Side-chain swaps in a nanobody against Glycomyces HPr

A leucine on one of the target's helices lay at the heart of the site, surrounded by side chains of the starting nanobody. The target was an HPr family phosphocarrier protein from Glycomyces, possibly a single domain of it. All structures here were predicted, and every verdict on binding was computed from them rather than measured.

Target sequence: MAERRVKVTTEVGIQARPATVFVETAAQSAGEVFIAKTDGERHDAKSILQVLVLDVRPGDEIVLTGDDEDVLDRLAALVSASGTTGEHAGAEDGRDFADIDER

Starting nanobody: QVQLQESGGGLVQAGGSLRLSCAASGRTFNIRIMAWFRQTPGKEREFVAAIDLYNGETLYADSVKGRLTISRGNAKNTVSLQMNVLKPDDTAVYYCAALELTYDYRYDYWGQGTQVTVSS

Modelled complex:
Amino acid sequence: MAERRVKVTTEVGIQARPATVFVETAAQSAGEVFIAKTDGERHDAKSILQVLVLDVRPGDEIVLTGDDEDVLDRLAALVSASGTTGEHAGAEDGRDFADIDER
Amino acid sequence: QVQLQESGGGLVQAGGSLRLSCAASGRTFNIRIMAWFRQTPGKEREFVAAIDLYNGETLYADSVKGRLTISRGNAKNTVSLQMNVLKPDDTAVYYCAALELTYDYRYDYWGQGTQVTVSS
């Protein structure tokens, strides 16, 4: 299984829209995907309950584990906001940016 | 926008049972998860139990496994917490929480809490 160690720098951690998108992204992997805080136990990244109860906050470091490296990379990007990366356009589903104007 | 109303708290002797209820009202269409937390003075709020209203998955803290049961109530967007074999350590304010999730955002809503006191 591949592993990605990621520092969470989004303003809200894994809550609100990031939590929903995170779980849906993890579900795209055919294999298991796990999330843990550093030194913590693994949780099922496909379970919204386990992700939310883990209570990932800005500044936490998490470890993502799974067989689908593309999914792991996308999950890491969802929580690692080192600025407005928009890195690739290939991201395609820029809903997060487009939906900021929900008012 | 969403209001949570807890009920069922009170005083009970050790070994006894209580049933807490929580009803969500208002704009509840996107409530995905309902949960119970508890807090004693001077400590952080502790997760107790949660249920995913969409698929029925439940999750429990290890400290309450086998004694407390979360379930969906008869009314829409209502959950209950059946508390059996209560111990003095279960004394706390119990908070209902509801989580509104959409593709666009997440909101957490909290009730005002209900006191559960377990005497020996």
């Amino acid at each position: 299984m591949a592993e990605r160690r990621v520092k969470v720098t989004t303003e809200v951690g894994i809550q609100a829209r990031p939590a929903t998108v995170f779980v849906e992204t993890a579900a795209q992997s055919a294999g298991e995907v796990f999330i843990a805080k550093t030194d913590g136990e693994r949780h099922d990244a496909k379970s919204i309950l386990q992700v939310l109860v883990l209570d990932v906050r800005p500044g936490d470091e998490i470890v993502l584990t799974g067989d689908d490296e593309d999914v792991l990379d996308r999950l890491a990007a969802l929580v690692s906001a080192s600025g407005t990366t928009g890195e690739h356009a290939g991201a395609e589903d820029g809903r997060d940016f487009a939906d900021i104007d929900e008012r | 926008q969403v209001q949570l109303q807890e009920s069922g708290g009170g005083l009970v002797q050790a070994g006894g049972s209580l049933r807490l209820s929580c009803a969500a009202s208002g704009r509840t269409f996107n409530i995905r998860i309902m949960a119970w937390f508890r807090q004693t003075p001077g400590k952080e709020r502790e997760f107790v139990a949660a249920i995913d209203l969409y698929n029925g998955e439940t999750l429990y803290a290890d400290s309450v496994k086998g004694r407390l049961t979360i379930s969906r109530g008869n009314a829409k967007n209502t959950v209950s917490l059946q508390m059996n074999v209560l111990k003095p350590d279960d004394t706390a304010v119990y908070y209902c929480a509801a989580l509104e999730l959409t593709y666009d955002y997440r909101y957490d809503y909290w009730g005002q809490g209900t006191q559960v006191t377990v005497s020996s």

Residues are numbered sequentially along each chain, without an antibody numbering scheme. That leucine, target L49, was met by binder I33 in CDR1 and by D52, E57 and L59 in CDR2. Binder E57 also hydrogen-bonded to target S47, and L59 reached V53. In CDR3, binder L99 lay against target L52, L101 against I48, and R106 against Q15 and A16. Each design was made from the best one so far, called the parent.

Design 1. Y107R, in CDR3, was compared with the starting nanobody, and the predicted advantage went to the variant. Neither tyrosine nor arginine held a steady contact with the target. The pose shifted, however: binder I33 reached target L52, and the backbone of binder Y103 hydrogen-bonded to that of target R17. These gains may have outweighed a new, unfavorable approach of binder D62 to the like-charged target E41. The variant became the parent.

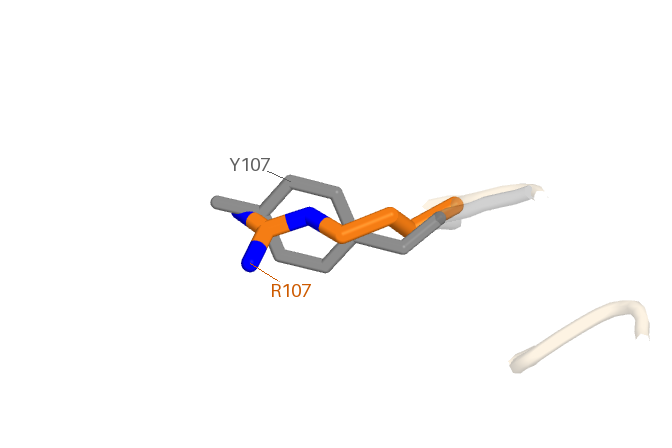
Y107R, with no target residue near enough to draw; close-ups show old side chains in gray, new ones in orange and target residues in blue. Here and below, any dashes link polar atoms that lie close in one sampled model; some don't hold up in repeat predictions, and the text doesn't count them.

Design 2. With Y103H and D104S in CDR3, the binder was predicted to hold the target more loosely. Y103 had rested against target R17 and shared a backbone hydrogen bond with it, whereas histidine only grazed R17 and E24. Position 104 stayed peripheral. As the pose moved, binder L101 gained target I48, but D52 lost L49 and R106 lost its hydrogen bond to the L52 backbone. Losing the hold on R17 probably mattered, although neither swap was tested alone. Both were dropped.

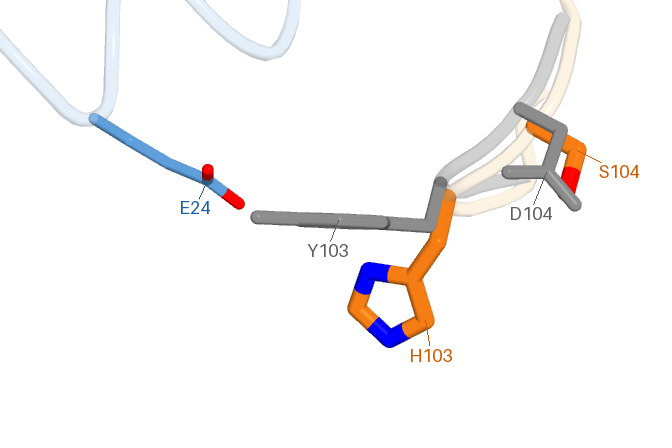
Y103H and D104S, shown with target E24.

Design 3. The predicted effect of A50Y and T58S, both in CDR2, was a reduction in binding. The small alanine had lightly touched target L49 and V53. Tyrosine pressed against V53, while serine lost the threonine's faint contact with L49. The nanobody took up a different pose, suggesting that the ring did not fit the space available in the old one. The parent was kept.

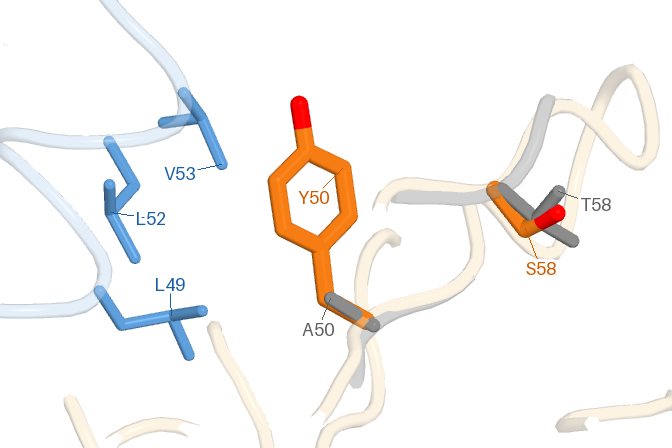
A50Y and T58S, shown with target L49, L52 and V53.

Design 4. When L59D in CDR2 and D104L in CDR3 were set against the parent, the prediction favored the parent. L59 had covered target Q50 and V53; the shorter aspartate met L49 and Q50, placing a charge beside a nonpolar surface. Leucine at 104 made only glancing contacts. In the shifted pose, binder E57 lost a hydrogen bond to target Q50, and binder D108 approached the like-charged target D55. Any of these changes could have contributed, and the pair was discarded.

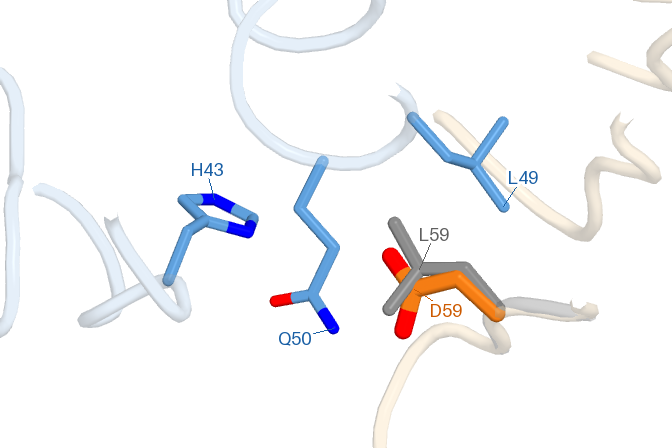
L59D, shown with target H43, L49 and Q50.

Design 5. Once R106P and D108I were introduced into CDR3, the binder was expected to bind more tightly. R106 had lain against target Q15 and A16, hydrogen-bonded to Q15 and the L52 backbone, and formed a salt bridge with D55. Proline merely brushed V12, Q15 and A16, and position 108 had no steady contact before or after. The pose shifted, however, and binder L101 gained packing on target T20 and a backbone hydrogen bond with R17. Binder I33 traded target L52 for I48, E57 lost its bond to Q50, and D62 moved away from E41. Proline restricts the backbone and may have helped seat the loop, but its share could not be separated from that of isoleucine. Both swaps were carried forward.

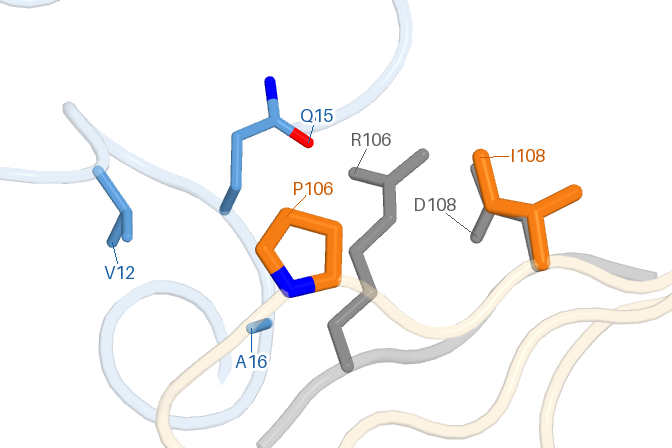
R106P and D108I, shown with target V12, Q15 and A16.

Design 6. The effect of L59E in CDR2, judged against the new parent, was a large reduction in predicted binding. Glutamate lay against the same target residues as leucine had: L49, Q50 and V53. The likely difference was chemical, since a carboxylate pays heavily for shedding water beside nonpolar side chains. Leucine was retained.

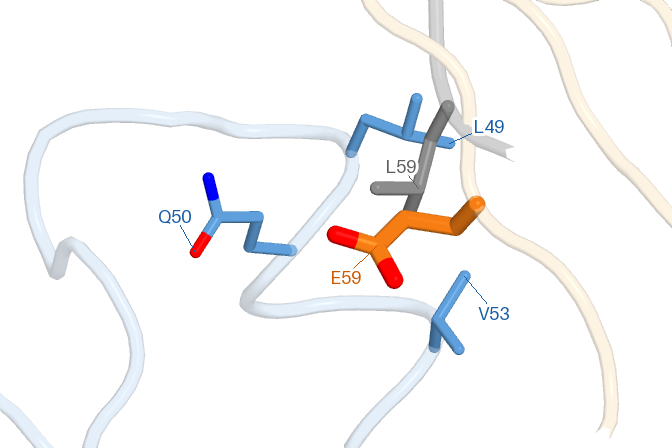
L59E, shown with target L49, Q50 and V53.

Design 7. Between Y105M in CDR3 and the parent, the computed advantage lay with the parent. Tyrosine had skimmed target A16, and methionine skimmed Q15 and A16, while binder E57 gained some packing on target S47. These contacts did not explain the decline. Tyrosine stayed.

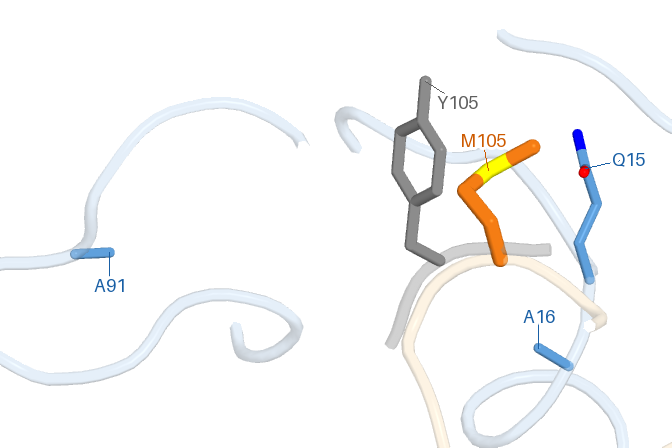
Y105M, shown with target Q15, A16 and A91.

Design 8. Carrying E57H in CDR2 and L99H in CDR3, the nanobody was predicted to bind far more loosely. E57 had hydrogen-bonded to target S47 and leaned on L49, while L99 had just reached target L52. The variant could not be placed reliably, so its contacts were unknown. Loss of the glutamate's hydrogen bond was a plausible but unproven cause, and neither swap was kept.

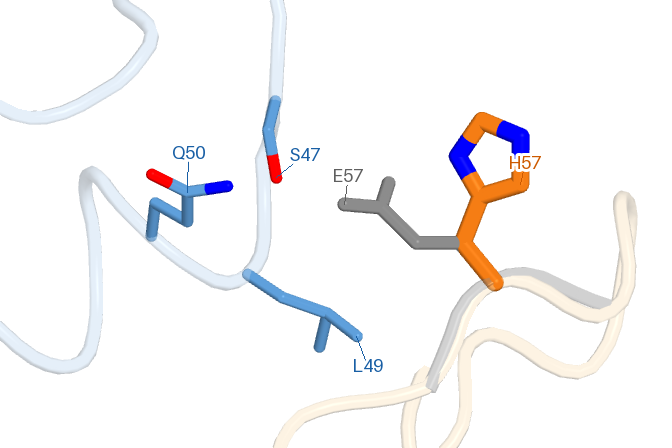
E57H laid onto the parent's pose, with target S47, L49 and Q50.

Design 9. The modelled effect of D52L in CDR2 and L101P in CDR3 was a steep fall in binding. D52 had sat against target L49. L101 had nestled among target A16, T20, I48 and L52, with its backbone bonded to R17. Again no trustworthy pose emerged. Proline lacks both leucine's reach and a backbone NH, so it could have disrupted either kind of contact, though D52L may have shared the blame. The parent stood.

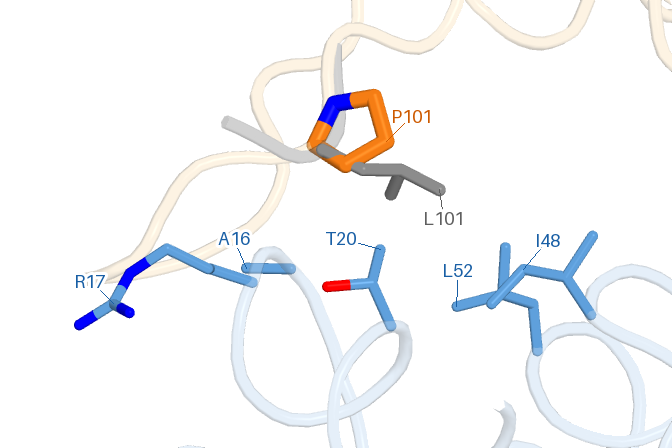
L101P laid onto the parent's pose, with target A16, R17, T20, I48 and L52.

Design 10. R32H in CDR1 was weighed against the parent, and the prediction favored the parent by a wide margin. Arginine had lightly touched target T20 and I48; histidine grazed only I48, and the pose shifted. So small a change in contacts did not account for the result, but arginine may have helped support the neighboring loops. It was left in place.

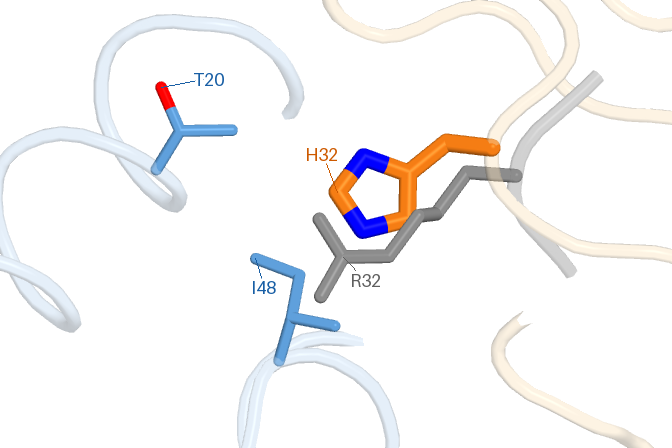
R32H, shown with target T20 and I48.

Design 11. With L99M and E100D in CDR3, the binder was predicted to grip the target more tightly. Methionine brushed target L52 just as leucine had, and neither acid at 100 made a steady contact. The pose shifted and binder I33 lost target I48, so the contacts offered no explanation for the gain. An effect on loop shape was possible. The double variant became the parent.

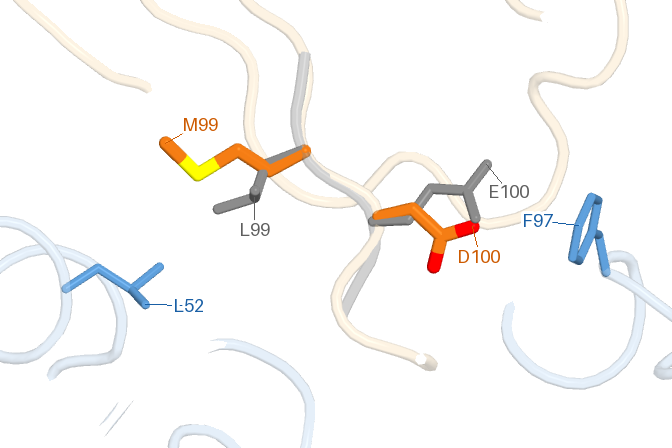
L99M and E100D, shown with target L52 and F97.

Design 12. The effect of L53E in CDR2 and T102Q in CDR3 was a marked reduction in computed binding. Binder position 53 had no steady target contact in either form, and glutamine, like threonine, only grazed target R17. The pose moved, but the cause of the loss was not evident from the contacts. Both swaps were set aside.

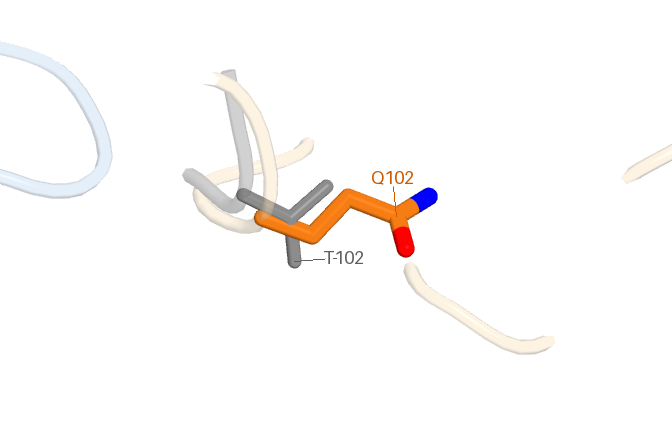
T102Q, with no target residue near enough to draw.

Design 13. For F29S in CDR1 and D100E in CDR3 versus the parent, the predicted advantage went to the parent. Neither position held a steady target contact before or after, although the pose shifted. A phenylalanine in CDR1 often anchors the loop to the nanobody's core, and serine may have loosened it. The return to glutamate at 100 could also have contributed. The parent was retained.

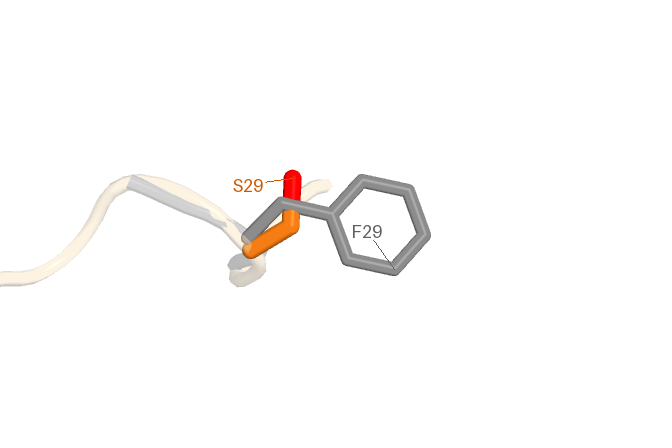
F29S, with no target residue near enough to draw.

Design 14. Once N30K in CDR1 and L101E in CDR3 were made, the nanobody was expected to bind much more loosely. Position 30 remained free of steady contacts. Glutamate at 101 lost leucine's close packing and backbone bond to target R17, and only skimmed P18, T20 and I48. In the shifted pose, binder Y103 also lost its bond to R17 and D52 left I48 and L49, although M99 settled onto L52. Together with design 9, this suggested that the largely nonpolar patch suited leucine, though neither design isolated the position. The swaps were discarded.

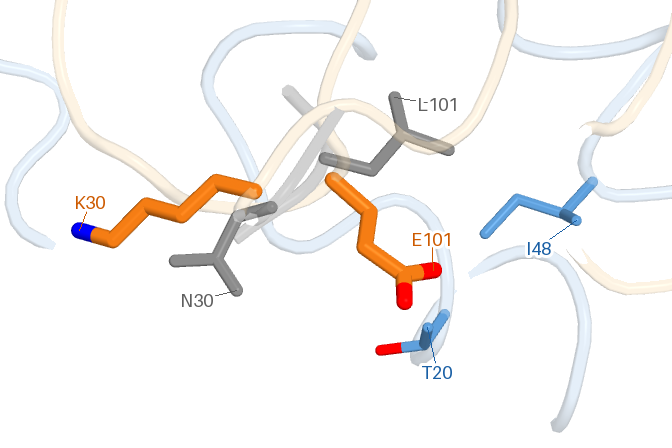
L101E and N30K, shown with target T20 and I48.

Design 15. The predicted effect of N30L in CDR1 and L59W in CDR2 was a large drop in binding. Position 30 again made no steady contact. Tryptophan kept target L49 and Q50 but lost V53, and as the pose shifted, binder D52 lost I48 and L49 while L101 lost T20. The ring was probably too bulky, which with designs 4 and 6 implied that position 59 needed the right size as well as nonpolar character. The parent was kept.

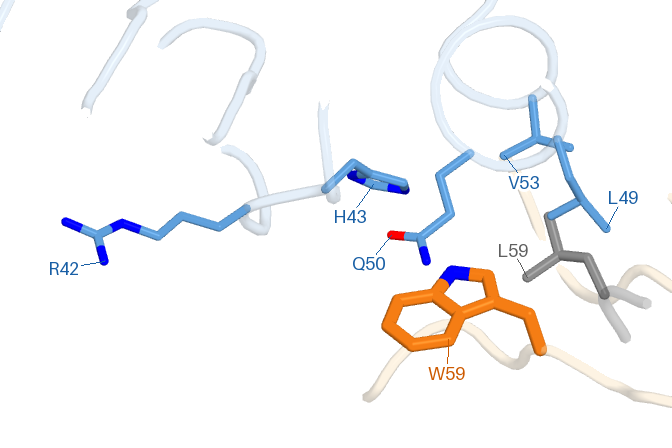
L59W, shown with target R42, H43, L49, Q50 and V53.

Design 16. Y54K in CDR2 and the parent were roughly tied in predicted binding. Neither tyrosine nor lysine engaged the target steadily, which may explain the tolerance. The pose shifted and binder I33 regained target I48, without clear benefit. The swap was not carried forward.

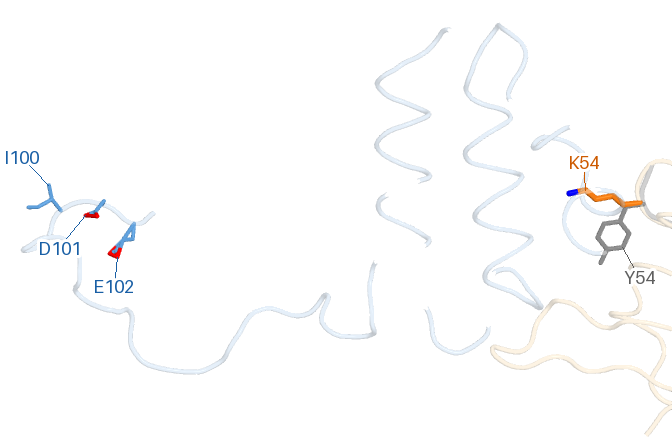
Y54K, shown with target I100, D101 and E102.

Design 11 was the best overall, with a confidently modelled interface and far better predicted binding than the start. It carried L99M, E100D, R106P, Y107R and D108I, all in CDR3.

Final nanobody: QVQLQESGGGLVQAGGSLRLSCAASGRTFNIRIMAWFRQTPGKEREFVAAIDLYNGETLYADSVKGRLTISRGNAKNTVSLQMNVLKPDDTAVYYCAAMDLTYDYPRIYWGQGTQVTVSS

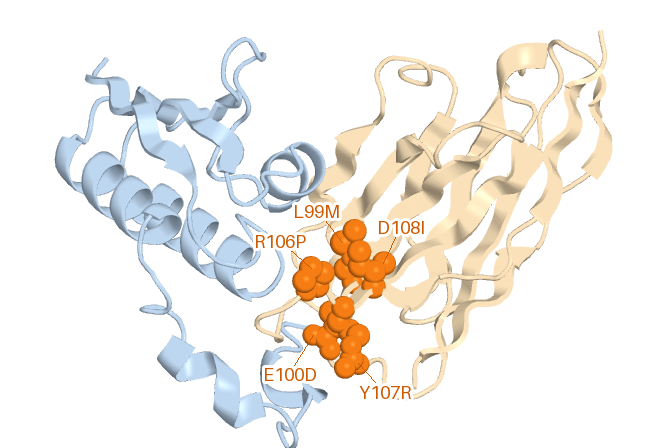
The final complex, with the target in pale blue, the binder in pale orange and side chains that differ from the start as orange spheres.

The predictions favored a binder that closely covered the target's nonpolar helical surface. Binder I33, A50, D52, E57 and L59 surrounded target L49, while framework F47 joined L59 on V53. Position 59 did best with a medium-sized aliphatic side chain, and designs with a small alanine at 50 and a glutamate at 57, hydrogen-bonded to target S47, were preferred to the alternatives tried. Leucine at 101 spanned target A16, T20, I48 and L52. Target R17 was held by the backbones of binder L101 and Y103 and by a salt bridge from D104.

The predictions argued against acids at 59 or 101, large rings at 50 or 59, proline at 101, and replacing R32 with histidine, although only L59E and R32H among these were tested alone. The favored swaps made little direct contact themselves, so this target appeared to reward a CDR3 that positioned its contacting residues well, even at the cost of the polar bonds once made by R106.